The starting design is a 120-residue nanobody directed at a 4Fe-4S ferredoxin-type domain-containing protein. All structures and binding effects here are computed, not measured.

Target sequence: MKMAKYKLQADVKKCIGCHSCEIACKQEFHLPVGPMPIRVVKIGPRMINGGLRTDYVPVFCKHCEDAPCIRACPEHALYKRPDGIVMVNKEKCIGCQLCIDACPINAPQFNPELGKIELCNLCAHRIEKGEKPLCVLVCPARCLYFGETTEVNKKMQEIKVKDVFNFK

Starting nanobody: QVQLQESGGGLVQAGGSLRLSCAASGRTDSILRIAWFRQTPGKEREFVAAIYWIDGTPLYADSVKGRLTISRGNAKNTVSLQMNVLKPDDTAVYYCAALGRDGTLYDLYWGQGTQVTVSS

Predicted starting complex, target first:
């Protein structure tokens, strides 16, 4: 198994907690209240340098090379495409939710209307047409980066270098 | 490794009760969850119930809610599935499975199954 072809990555420092990515994802996949394949986790408020600080982290499937959710699935409903995207075959999914427990960030989400698991698929139906995932397009802070893995890695390294130099 | 052995299956009349047990051995300290599944020949496997190993928090499939109770068993390293008001549709082979940590990865370990037959 090779490095995944595509990568979605957040620059957490830019996230403003608006939840637009969650809403766009739920609308695109017609999801009910509950499951959010991308979700924004609030951290804080906490006291830092004499002021209150709240951080927001977009959490979504990382499409792991050795995916614990796949290993945990009794029906092999979770599988990996040749390009590295982890997918859910809902016809095979029996709703046991073991994959949620196996994932260190709990990226799989339970859909109570279907009794099935939902998971970010990098908007496979869009990227196959050369379009970007909706969460990337709707983010007003432009904190979500999508593309080929090596290009996203380069972009994230550039951001990290600029942050270090601008910190002063 | 985790090893699992089911017991308590058998023949029971409709409306009756049966208690299944799943005994875990091996690296039982690595277990996160124990789950029960059932399967009738020619049909897809069905999720029944699961229990979080450390604190006993249960999860039930909608089809069995209210009739079946999953809990930690009285014996060490066991999980119990109490099945009440049994119906012919509950007839199946019942399997327990453990989600356990093996090194840096999670794996699913299976028992061999126990037959439950509910006669009308």
């Amino acid at each position: 198994m090779k490095m995944a072809k595509y990568k979605l990555q957040a620059d957490v420092k830019k996230c403003i907690g608006c939840h637009s990515c969650e809403i766009a994802c739920k609308q695109e996949f017609h999801l009910p209240v509950g499951p959010m394949p991308i979700r924004v986790v609030k951290i804080g408020p906490r006291m830092i340098n004499g002021g209150l600080r709240t951080d927001y982290v977009p959490v979504f499937c990382k499409h792991c090379e050795d995916a614990p959710c796949i290993r945990a699935c009794p029906e092999h409903a979770l599988y990996k495409r040749p390009d590295g995207i982890v997918m859910v075959n809902k016809e095979k999914c029996i709703g046991c939710q073991l994959c949620i427990d196996a994932c260190p960030i709990n990226a799989p989400q339970f859909n109570p209307e279907l009794g099935k698991i939902e998971l970010c698929n990098l908007c496979a139906h869009r990227i196959e047409k050369g379009e970007k995932p909706l969460c990337v397009l709707v983010c007003p802070a432009r904190c979500l980066y999508f593309g080929e893995t090596t290009e996203v890695n380069k972009k994230m390294q550039e951001i990290k270098v600029k942050d270090v130099f601008n910190f002063k | 490794q985790v090893q699992l052995q089911e017991s308590g299956g058998g023949l029971v009349q409709a409306g009756g009760s049966l208690r299944l047990s799943c005994a875990a051995s091996g690296r039982t300290d690595s277990i996160l969850r124990i789950a029960w599944f059932r399967q009738t020949p020619g049909k897809e496997r069905e999720f029944v119930a699961a229990i979080y190993w450390i604190d006993g928090t249960p999860l039930y499939a909608d089809s069995v809610k209210g009739r079946l109770t999953i809990s930690r068993g009285n014996a060490k390293n066991t999980v119990s599935l109490q099945m009440n008001v049994l119906k012919p549709d509950d007839t199946a082979v019942y399997y327990c499975a453990a989600l356990g940590r093996d090194g840096t990865l999670y794996d699913l370990y299976w028992g061999q199954g126990t037959q439950v037959t509910v006669s009308s």

Residues are numbered sequentially along each chain, not by an antibody scheme. The nanobody's CDR3 covers a mostly nonpolar patch: L99, L105, Y106 and L108 together reach target D66, R71, A72, P74, L98 and A102, while D107 forms a salt bridge with target R71. In CDR1, L32 and R33 meet target D101, and CDR2's L59 touches target Q97. Framework F37, F47 and W110 lie over target loop residues P74, I94 and C96, and R45 pairs with target E75.

Each round mutates the parent, meaning the best design so far. Mutations are always in the binder.

## Round 1: T57→N

Versus the parent, the T57→N variant is probably the weaker binder, by far. It cannot be placed reliably on the target. T57, in CDR2, has no stable contact to lose, so the contacts do not explain this.

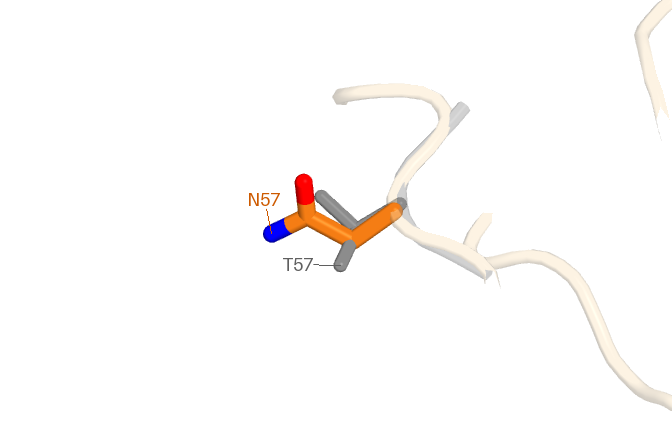
T57→N overlaid on the parent's pose, with no target residue near enough to draw; close-ups show old side chains in gray, new ones in orange and target residues in blue. In every panel, a dashed line is a polar contact in that particular model; the text counts only contacts that most of the models share.

## Round 2: L105→V

L105→V is predicted to render the nanobody much less potent at binding. The CDR3 leucine rests against target D66 and R71, and with valine no dependable complex emerges. The shorter, β-branched side chain may fit that surface poorly.

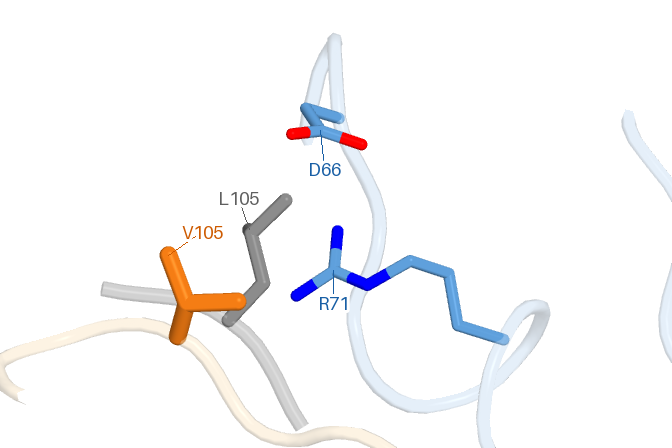
L105→V beside target D66 and R71.

## Round 3: D102→E and L105→P

Against the parent, D102→E with L105→P is predicted to leave a far poorer binder. Its placement is uncertain. Binder D102 has no regular partner in the parent, whereas proline replaces the leucine lying on target D66 and R71 and constrains the CDR3 backbone. Their effects cannot be separated.

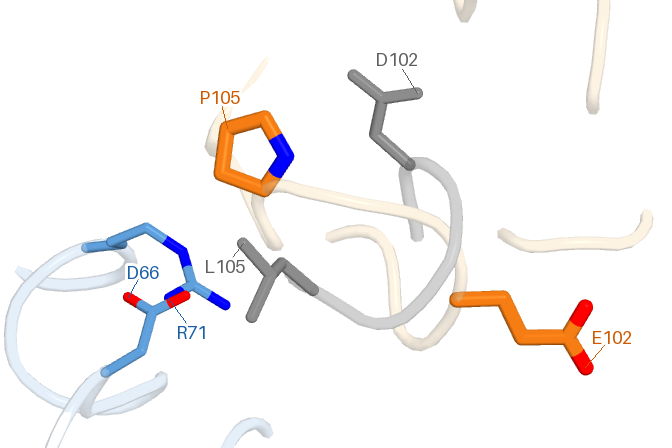
L105→P and D102→E with target D66 and R71.

## Round 4: L99→I and L108→A

Engineered into the parent, L99→I and L108→A greatly loosen predicted binding. In CDR3, L99 touches target A72, L98 and A102, and L108 touches target P74 and L98. The variant has no convincing binding mode, perhaps because reshaping one leucine and truncating the other spoils this hydrophobic fit.

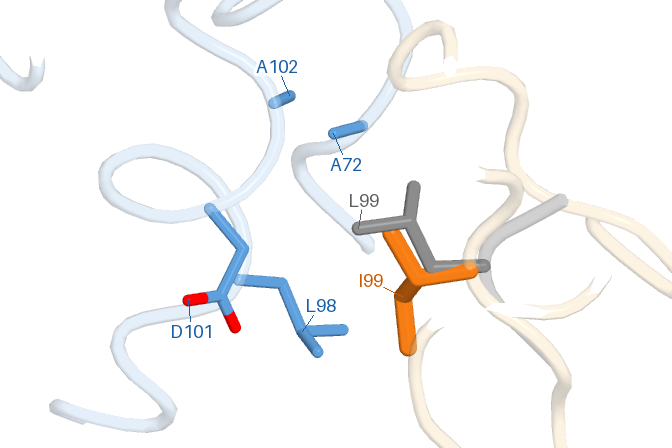
L99→I overlaid on the parent's pose, among target A72, L98, D101 and A102.

## Round 5: L105→W and Y106→M

The variant with L105→W and Y106→M, set against the parent, is expected to be a much weaker binder. Its position on the target is unresolved. Tryptophan may crowd target D66 and R71, and methionine removes the ring beside target A102, at a residue that also hydrogen-bonds to target R71 through backbone. Either could be responsible.

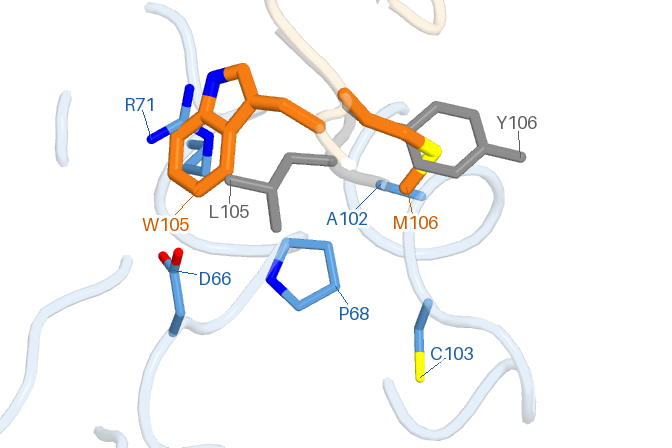
L105→W and Y106→M overlaid on the parent's pose, near target D66, P68, R71 and A102.

## Round 6: L32→G and L105→I

Under L32→G and L105→I, predicted binding is far worse. Glycine removes the CDR1 side chain touching target D101, while isoleucine shifts the branch point of the one against target D66 and R71. No trustworthy complex results, and the starting design remains the parent.

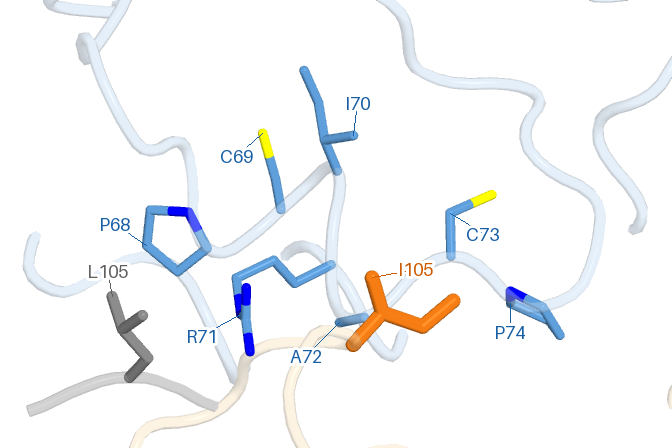
L105→I overlaid on the parent's pose, beside target residues P68 through P74.

## Round 7: L32→K and I34→V

Versus the parent, the variant with L32→K and I34→V is probably the stronger binder. K32 still lies against target D101 and adds a hydrogen bond to its backbone; a positive charge plausibly suits this acidic spot. Neighbouring CDR1 position 34 stays off the target, though its share of the gain is unknown.

Elsewhere, binder F37 gains target L98, and binder L99 trades target L98 for D101. R33 loses its close fit against target D101 but keeps the salt bridge, and Y106 loses its backbone hydrogen bond. Both mutations carry forward.

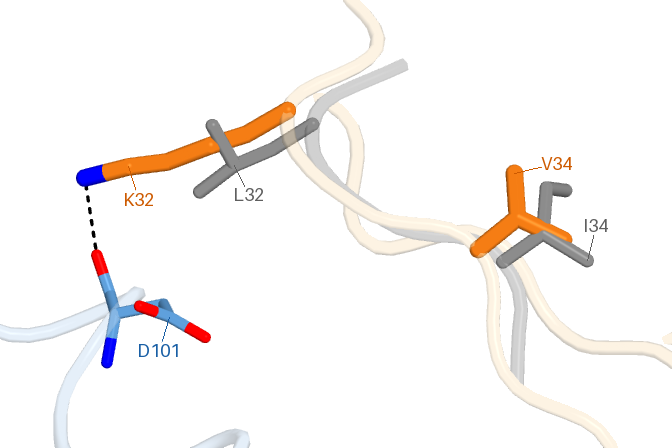
L32→K and I34→V with target D101.

## Round 8: R101→L

R101→L is predicted to render the nanobody much more potent at binding. Neither side chain at this CDR3 position makes lasting contact with the target. However, binder D102 now forms a salt bridge with target R71, and binder A35 meets target L98. Removing the arginine may free the adjacent aspartate or let the loop settle differently. This variant becomes the parent.

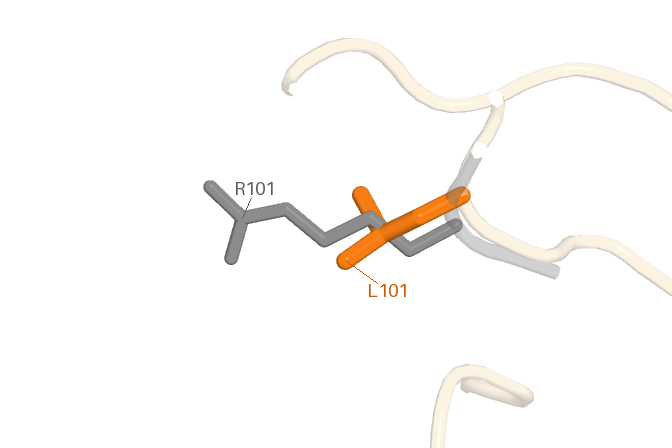
R101→L, with no target residue near enough to draw.

## Round 9: D107→E

Against the parent, D107→E is predicted to leave a poorer binder. Glutamate keeps both the contact and the salt bridge with target R71, but the new D102 bridge and A35 contact disappear. The extra methylene may displace CDR3 even though charge is conserved.

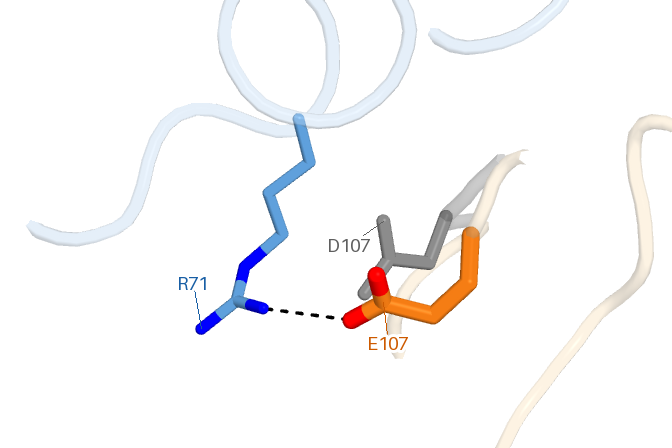
D107→E beside target R71.

## Round 10: L99→M

Engineered into the parent, the L99→M mutation sharply loosens predicted binding. Leucine sits against target A72, D101 and A102, while the methionine variant finds no credible placement. Hydrophobicity alone seems insufficient here, so leucine's shape probably matters.

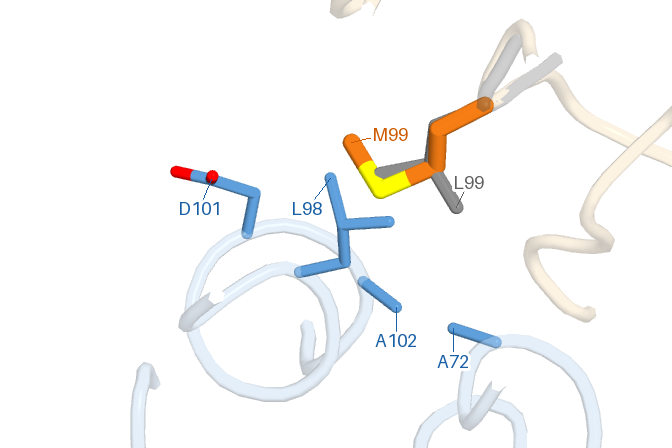
L99→M overlaid on the parent's pose, among target A72, L98, D101 and A102.

## Round 11: L99→V and L108→E

The variant with L99→V and L108→E, set against the parent, is expected to be a far weaker binder. It cannot be docked with any certainty. Valine shortens the side chain facing target A72, D101 and A102, and glutamate brings charge to nonpolar target A72, P74 and L98. Either could disrupt the interface.

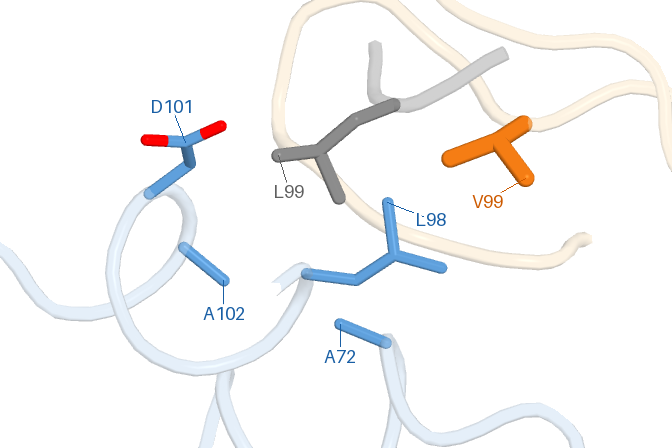
L99→V with target A72, L98, D101 and A102.

## Round 12: Y106→F

Under Y106→F, predicted binding is worse. Both rings rest on target A102, so the contacts do not reveal why losing the hydroxyl matters.

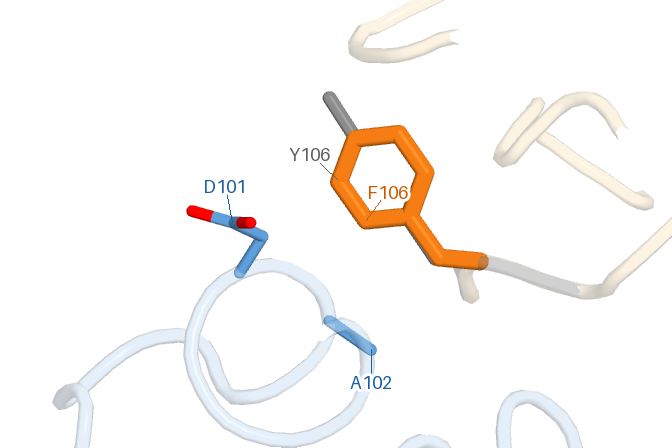
Y106→F near target D101 and A102.

## Round 13: G100→A

Versus the parent, the G100→A variant is probably about as good a binder. Neither residue consistently touches the target, and CDR3 appears to have room for the methyl group. The parent keeps glycine.

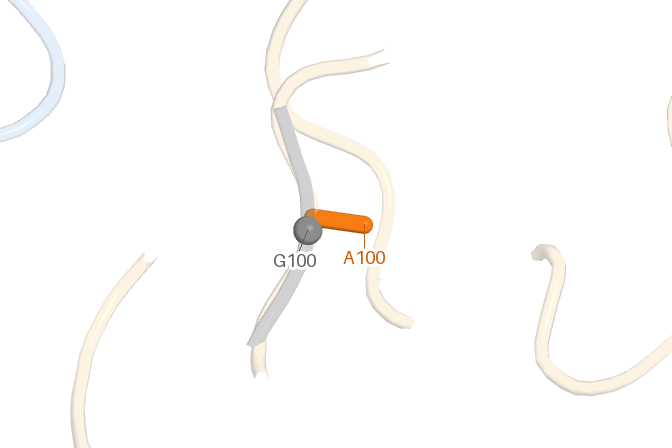
G100→A, with no target residue near enough to draw.

## Round 14: D107→N

D107→N is predicted to render the nanobody neither more nor less potent at binding. Asparagine gives up the salt bridge and only grazes target R71. Taken with round 9, this suggests that side-chain length matters more than charge here, perhaps because binder D102 can also pair with that arginine. D107 stays.

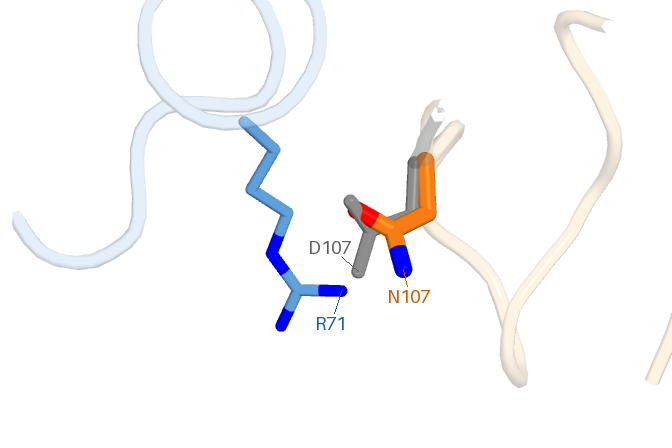
D107→N beside target R71.

## Round 15: K32→L

Against the parent, K32→L is predicted to leave a much poorer binder. Restoring leucine removes the amine available to bond with the backbone of target D101, and the complex becomes uncertain. With V34 still present, this isolates the lysine's value in the current parent.

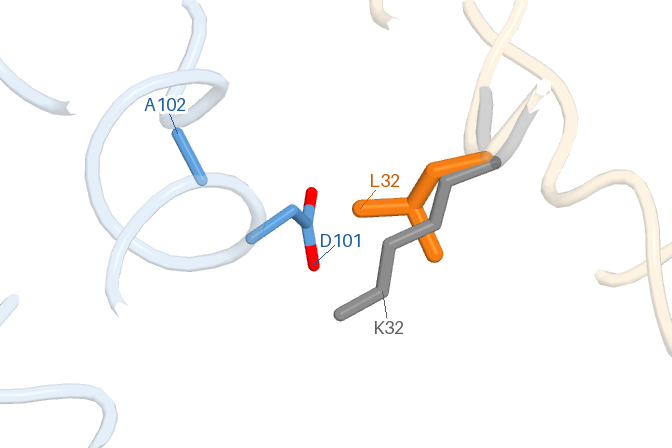
K32→L overlaid on the parent's pose, near target D101 and A102.

## Round 16: R33→K and Y106→P

Engineered into the parent, R33→K and Y106→P loosen predicted binding. K33 retains target L98 and the salt bridge to target D101, and now also lies against that aspartate. P106 keeps target A102, adding contact with target P68 and a backbone hydrogen bond to target R71.

Meanwhile, K32 loses its hydrogen bond, A35 leaves target L98 and L99 leaves target A72. These losses may outweigh the local gains, but neither mutation can be singled out.

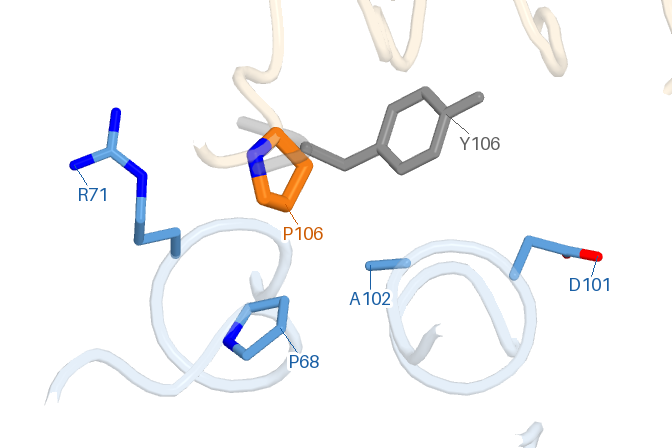
Y106→P with target P68, R71, D101 and A102.

## Round 17: L105→I and L108→M

The variant with L105→I and L108→M, set against the parent, is expected to be a much weaker binder. L105 covers target D66, P68 and R71, and L108 covers target A72, P74 and L98. Both replacements remain hydrophobic, yet no clear binding mode emerges, suggesting that shape matters at one or both positions.

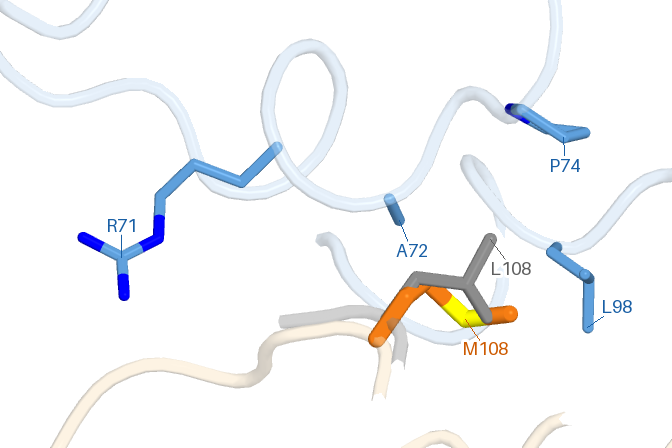
L108→M among target R71, A72, P74 and L98.

## Round 18: R33→G

Under R33→G, predicted binding is far worse. Glycine can neither reach target L98 nor form a salt bridge with target D101. Losing both plausibly explains why the variant has no reliable placement.

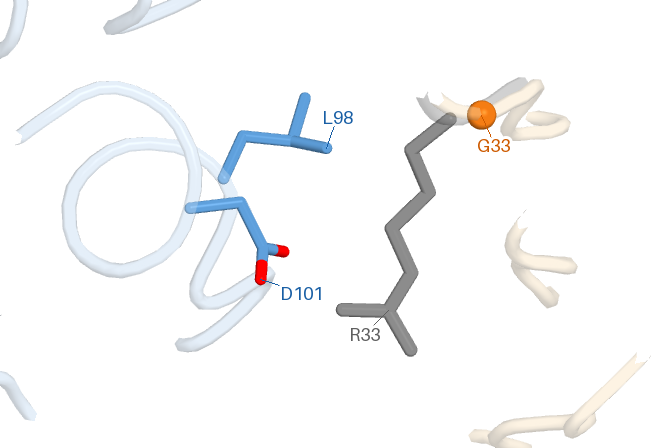
R33→G overlaid on the parent's pose, near target L98 and D101.

## The final design

The best design comes from round 8 and carries L32→K, I34→V and R101→L. It is predicted to bind far better than the start, with a confidently modelled interface.

Final nanobody: QVQLQESGGGLVQAGGSLRLSCAASGRTDSIKRVAWFRQTPGKEREFVAAIYWIDGTPLYADSVKGRLTISRGNAKNTVSLQMNVLKPDDTAVYYCAALGLDGTLYDLYWGQGTQVTVSS

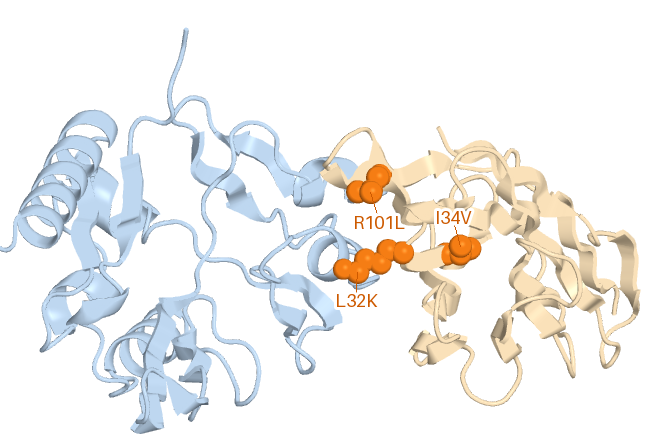
The final complex, with the target in pale blue, the binder in pale orange and side chains that differ from the start as orange spheres.

## What the target wants

The predictions favor long, positively charged side chains around target D101: binder K32 bonds to its backbone and R33 supplies the salt bridge, with Y52 adding a hydrogen bond. Target R71 pairs with binder D102 and D107. Position 107 prefers a short side chain, neutral or acidic, and position 101 does better with leucine than arginine, apparently indirectly.

Across the patch around target P68, A72, P74, L98 and A102, the predictions favor leucines at binder 99, 105 and 108 and tyrosine at 106, although 108 is only ever mutated alongside another position. Framework F37, F47 and W110 extend the nonpolar contact and R45 pairs with target E75, but these are untested.

The changes to avoid, on these predictions, are removing the positive charges in CDR1, lengthening residue 107, replacing T57 with asparagine and swapping the interface leucines, even for similar hydrophobic residues.